The target is the CheB-type methylesterase domain of protein-glutamate methylesterase/protein-glutamine glutaminase 2 from Cupriavidus pinatubonensis.

Target sequence: LLSTEKLIILGASTGGTEAIKDFLMPLPPDSPAVLIVQHMPAGFTRSFAQRLDGLCRITVKEAEHGERVLPGYAYIAPGDSHLRLARSGANYVAHLSQEAPVNRHRPSVDVLFDSAAEHGGKNVIGVILTGMGKDGAKGMLRMREAGAYNLAQDESTCIVFGMPKEAIAAGGVHEVVPLHSMTQRVMARLATY

Starting minibinder: LKKASDAELQEMIAALRRLVAHAKKKFAPLTDAKEVEQMAYTLGNKYNDSFNESGDHLDAFGTPAQIKEFDDLFLELENVLFGAPVANA

Structure prediction before any mutation:
Amino acid sequence: LLSTEKLIILGASTGGTEAIKDFLMPLPPDSPAVLIVQHMPAGFTRSFAQRLDGLCRITVKEAEHGERVLPGYAYIAPGDSHLRLARSGANYVAHLSQEAPVNRHRPSVDVLFDSAAEHGGKNVIGVILTGMGKDGAKGMLRMREAGAYNLAQDESTCIVFGMPKEAIAAGGVHEVVPLHSMTQRVMARLATY
Amino acid sequence: LKKASDAELQEMIAALRRLVAHAKKKFAPLTDAKEVEQMAYTLGNKYNDSFNESGDHLDAFGTPAQIKEFDDLFLELENVLFGAPVANA
Repeated sequence: LLSTEKLIILGASTGGTEAIKDFLMPLPPDSPAVLIVQHMPAGFTRSFAQRLDGLCRITVKEAEHGERVLPGYAYIAPGDSHLRLARSGANYVAHLSQEAPVNRHRPSVDVLFDSAAEHGGKNVIGVILTGMGKDGAKGMLRMREAGAYNLAQDESTCIVFGMPKEAIAAGGVHEVVPLHSMTQRVMARLATY
Repeated sequence: LKKASDAELQEMIAALRRLVAHAKKKFAPLTDAKEVEQMAYTLGNKYNDSFNESGDHLDAFGTPAQIKEFDDLFLELENVLFGAPVANA
């Protein structure tokens, strides 16, 4: 049932709110579901999602625990919760939890990416954008090992070339792409399935 | 990962505290979004590697109190770097 449904799994930190906007705005309304971790405190993620929802052709919302992950939607991890891709029967669902921070973050990009490796596998296109630190680097390698296709933002367009740099160094990245081309490259890859 | 002494861990925390203060001073006069982005670029890229190394040492060898102080300082740094460009504005 879900073996052919594609998912975009995305992580960002410093400079990420603008980068996520630039990535999401060109997506058509029937795009694959997008799950997003942006390192952001509690109390900010709802308004961030609402702002993006007003700018994008897809629907953007703060993720709710147990809801279906559907095409045409982007789901942003609430601050102070981990977001995971999970399964409920034949459906992909969003799973929220409040275990300890990972890599000093909750939400953590690695938590999302590890769950995508486990449950999404070859259906996953992974994207890592600008950010300080290294959260997401190990998880992106695990997604690659599980069959995902992964892209990282290039140095010239990053506010901080930390998380993408570490993901590249870990060996998890297939393509390194400037931000302004990222959506086009993701859509081009989706067309090959 | 080479074991770090308590003095070395305390110095890593002190260094992060100084970086936070430095960042606040650098960001305080900026009012233009491009200048803010440029400063975040400069400071983030300059200190990313040393932050990662210090964090690894704190995770491996720090007391819970040392780790919490380091984590609180990092959150404060992120708020300085994010607050200007991220602006829940």

Nothing here is measured; every structure and every effect on binding is a model's prediction.

Q: If you try N to K at binder position 52 (helix 2) and F to L at position 74 (helix 3), where the start has no reliable pose to read contacts from, what do you anticipate?

A: A predicted decline, so the start remains the current lead. The mutant cannot be placed reliably either, leaving the cause unclear.

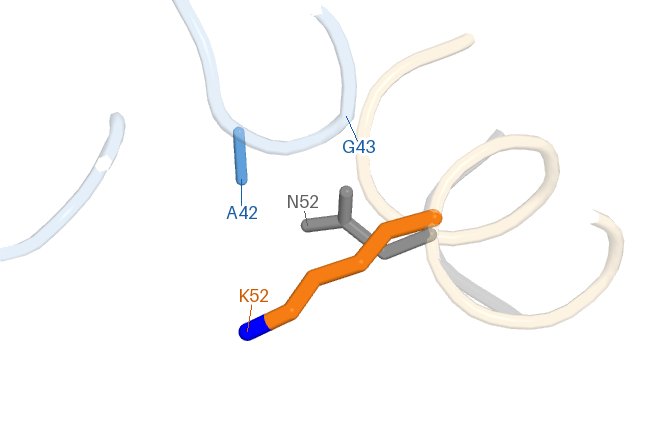
N to K at position 52 near target A42 and G43, with the old binder overlaid on the new pose, the old side chain gray, the new orange and target residues blue. The close-ups each come from a single predicted structure, whose polar contacts are dashed; the text goes by what most predictions agree on, which may be fewer bonds.

Q: Hypothetically, would E to K at position 37 and Y to K at position 41, both on helix 2 and without assignable contacts, make binding worse or better?

A: Far better, the model predicts, and this becomes the current lead. A pose emerges: binder K37 forms a salt bridge with target E18, binder K41 hydrogen-bonds to the backbone of target C158, and both lie against target I159. Reversing a negative charge near E18 plausibly helps, but neither replacement is tested alone.

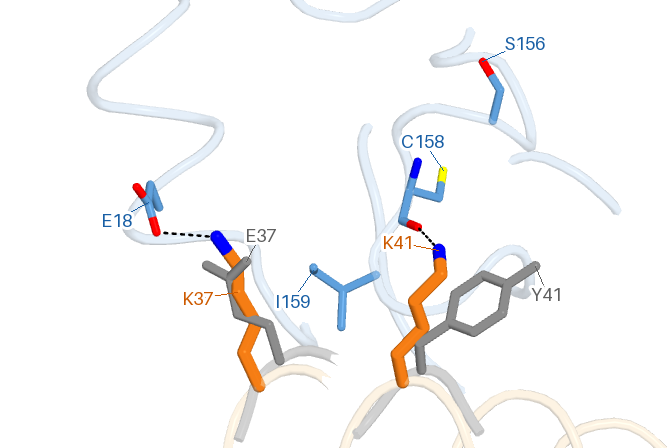
E to K at position 37 and Y to K at position 41, with target E18, C158 and I159.

Q: Binder F51 (helix 2) rests on target R104, M132 and G133, and binder F82 (helix 3) on target T14. Can you assess whether F to Q at position 51 with F to L at position 82 damages binding?

A: It does; predicted binding suffers greatly, and both replacements are dropped. The pose becomes uncertain, perhaps because aromatic packing is lost at one or both sites.

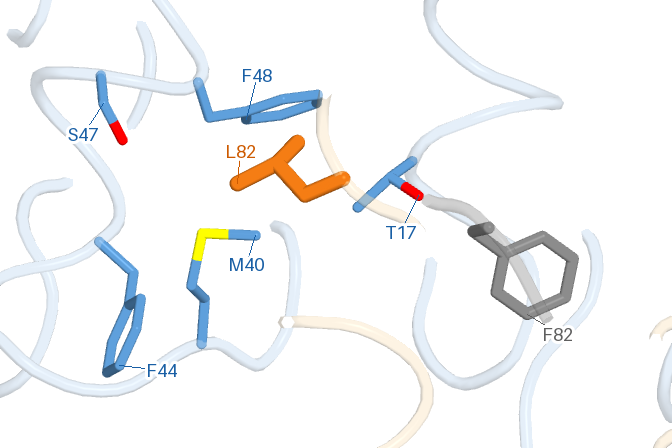
F to L at position 82, the old binder overlaid on the new pose, near target T17, M40 and F44.

Q: Binder N52 touches target G133 and K134, and binder F82 still touches target T14. What do you expect from N to W at position 52 with F to H at position 82?

A: A large predicted decline, so the current lead stands. Binder W52 hydrogen-bonds to target E166 and binder H82 to target T14, but the pose shifts and binder D49 loses its salt bridge to target K165. The bulky tryptophan may force the shift, though either replacement could be responsible.

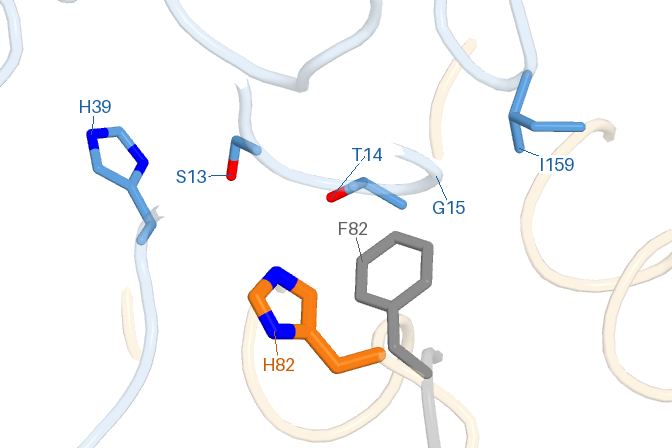
F to H at position 82, with target T14 and H39.

Q: Would F to E at position 82 alone, replacing that ring against target T14, make binding worse or better?

A: Far better in the prediction, and the mutant becomes the current lead. Binder E82 hydrogen-bonds to the backbone of target G15, while binder L77 and E78 gain contacts with target M132 and H105, respectively. This target loop seems to suit a side chain that can reach in and accept a backbone hydrogen bond.

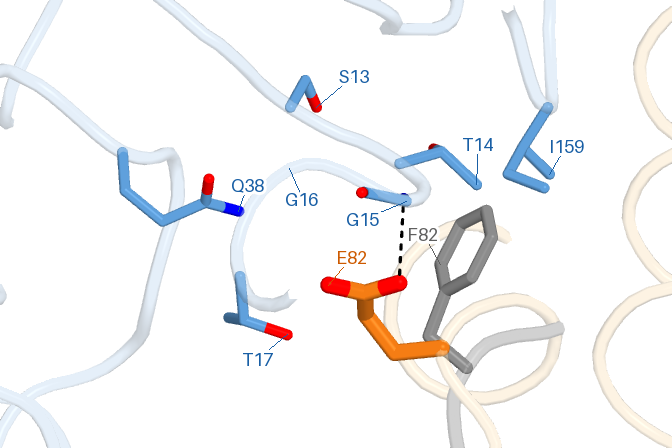
F to E at position 82, with target T14, G15 and T17.

Q: Does E to Q at position 82, removing the charge from the group bonded to target G15, damage binding?

A: It doesn't; predicted binding is about level, and the current lead keeps E82. Glutamine preserves the bond to target G15 and adds one to T17, although binder K37 loses its salt bridge. Hydrogen bonding probably matters more here than charge.

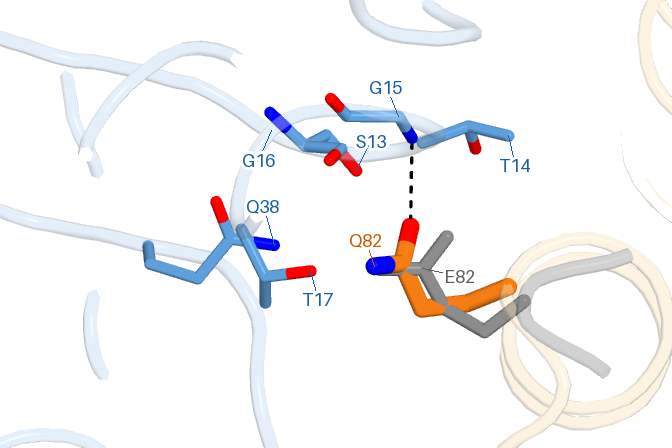
E to Q at position 82, with target T14, G15 and T17.

Q: Binder N48 (helix 2) sits against target M132 and V160 and hydrogen-bonds to the G133 backbone. If you try N to Y at position 48, what do you anticipate?

A: A steep predicted decline, so N48 stays. Tyrosine keeps the bond to target G133 and adds one to E166, but binder K41 and N45 lose their packing on target I159 and V160. The large ring may pry that part of the helix away.

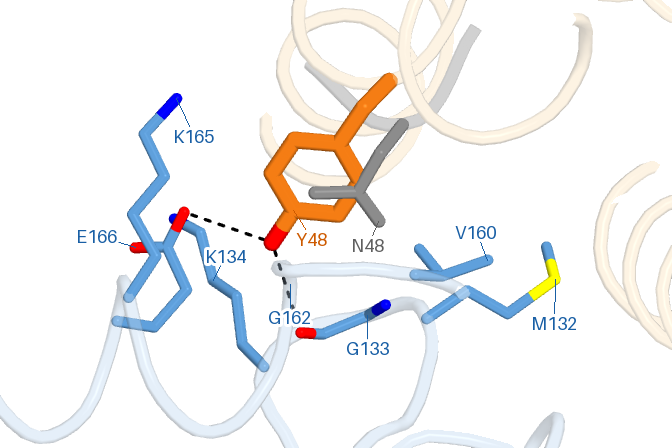
N to Y at position 48, with target M132, G133 and E166.

Q: Binder K37 contacts target E18 and I159, and binder N52 contacts target G133 and K134. Would K to N at position 37 with N to V at position 52 be worse or better?

A: Neither, by the prediction, and the current lead is unchanged. The new residues still touch target I159 and G133, and binder V86 gains packing on target P41 and F44. The lost salt bridge to E18 appears dispensable, or else is compensated.

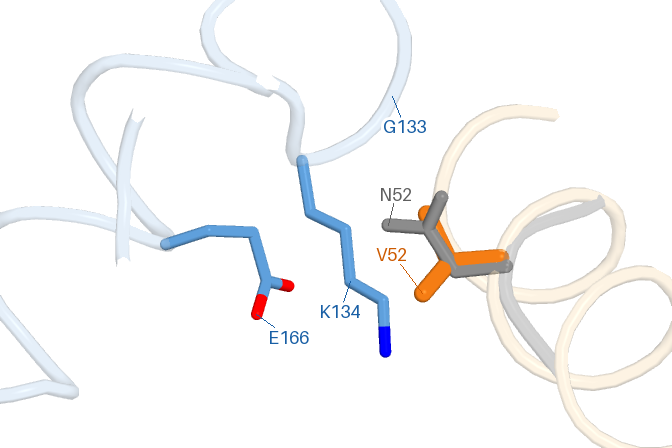
N to V at position 52, with target G133 and K134.

Q: Binder N45 (helix 2) hydrogen-bonds to the backbone of target I159 and F161 and leans on V160. Can you judge whether N to F at position 45 harms binding?

A: It does; modelled binding suffers badly, and N45 is kept. No dependable pose remains, likely because the phenyl ring adds bulk and cannot make those hydrogen bonds.

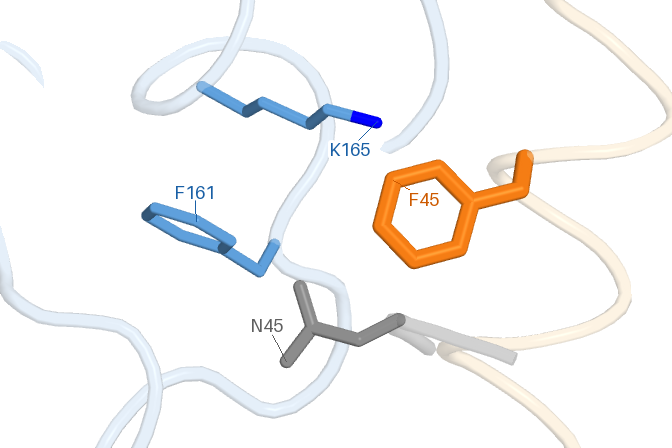
N to F at position 45, the old binder overlaid on the new pose, near target F161 and K165.

Q: On helix 3, binder L81 touches target M132, while binder P85 makes no consistent contact. What do you expect from L to M at position 81 with P to I at position 85?

A: A predicted improvement, and both replacements enter the current lead. Binder M81 meets target T14, binder I85 meets target E18, and binder E82 adds a bond to the backbone of target T17. Removing proline may steady the helix, though this mutant cannot separate the two effects.

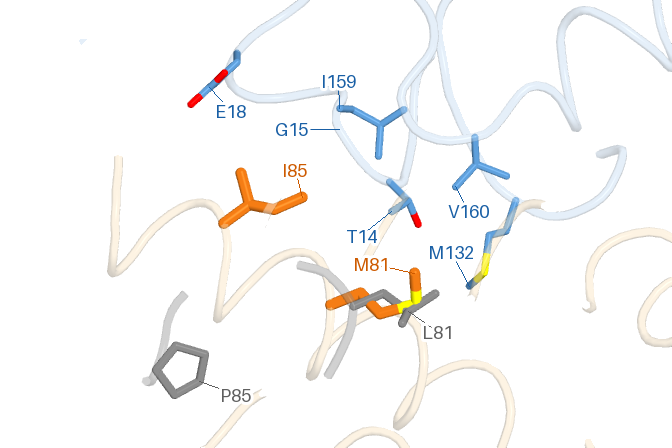
L to M at position 81 and P to I at position 85, with target T14, E18 and M132.

Q: Binder G55 (helix 2) hydrogen-bonds through its backbone to target R104, and binder A89, in the terminal loop, grazes target E18. Would G to Q at position 55 with A to H at position 89 be worse or better?

A: Worse, as computed, so neither is kept. Binder Q55 bonds to target R104 and binder H89 only brushes the target, while binder K37, K41 and N45 lose packing. A side chain at position 55 may nudge helix 2 out of place.

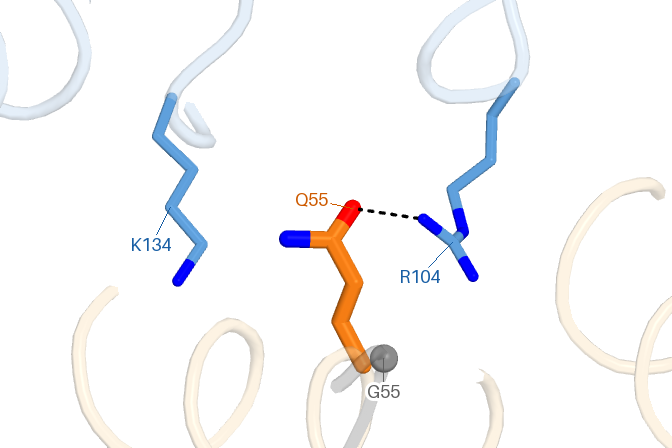
G to Q at position 55, with target R104 and K134.

Q: Binder D56 (helix 2) forms a salt bridge with target K134. Does D to Y at position 56 damage binding?

A: It does; predicted binding suffers, and D56 stays. Tyrosine lies against the lysine but offers no opposite charge, which probably explains the loss.

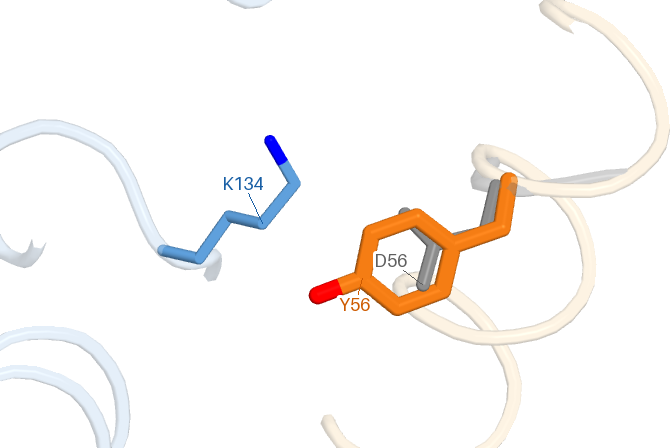
D to Y at position 56, with target K134.

Q: Binder E78 (helix 3) hydrogen-bonds to target S13 and H105, and the backbone of binder G55 to target R104. If you try G to D at position 55 with E to S at position 78, what do you anticipate?

A: A large predicted decline, and the current lead holds. Binder D55 gains a salt bridge to target R104, but binder D59 loses its own, and binder S78 scarcely reaches target S13. Serine is probably too short, though the aspartate may share the blame.

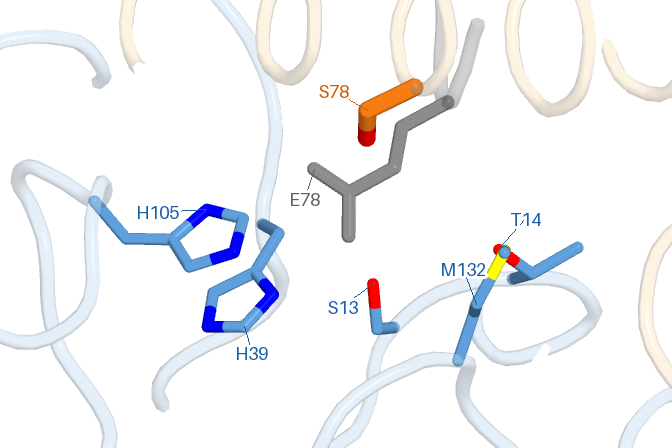
E to S at position 78, with target S13 and H105.

Q: Binder M81 rests on target T14. Would going back, M to L at position 81, make binding worse or better?

A: Neither, in the prediction, so M81 stays. Leucine also reaches target T14, and its similar showing suggests that the earlier gain comes mainly from position 85. Binder I85 loses its contact with target E18 at no evident cost, which fits proline removal as the reason.

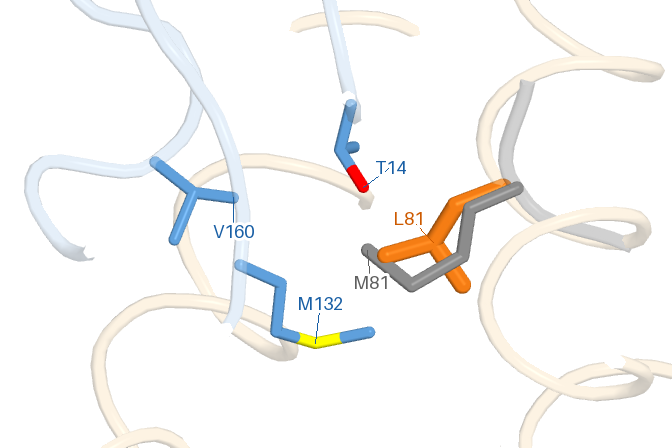
M to L at position 81, with target T14 and M132.

The best design overall, predicted to bind far better than the start, carries the new residues K37, K41, M81, E82 and I85: LKKASDAELQEMIAALRRLVAHAKKKFAPLTDAKEVKQMAKTLGNKYNDSFNESGDHLDAFGTPAQIKEFDDLFLELENVMEGAIVANA

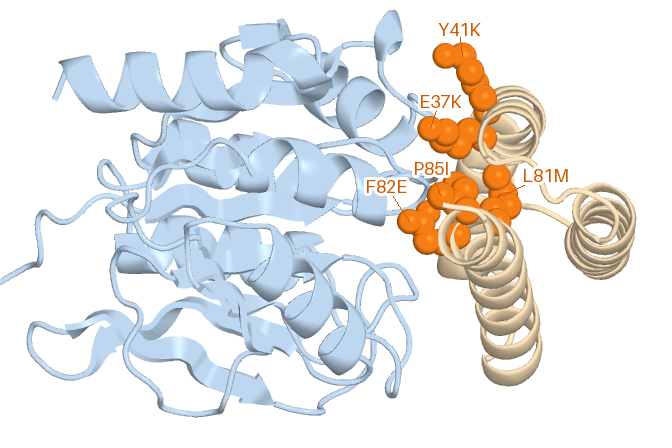
The final complex, with the target pale blue, the binder pale orange and side chains that differ from the start as orange spheres.

What does this target want? The predictions favor polar side chains that bond to the backbone of its loops: asparagines at binder positions 45 and 48, and glutamate or glutamine at 82. They also favor aspartate at 56 opposite target K134, and lysines at 37 and 41, although the charge at 37 seems negotiable.

On the less direct evidence of paired replacements, they favor keeping binder F51, G55, F74 and E78 around target R104, H105 and M132, and isoleucine over proline at 85. Position 81 accepts methionine or leucine. They disfavor aromatic rings in place of the small polar residues at 45, 48 and 56, and possibly 52, even when the ring brings new contacts.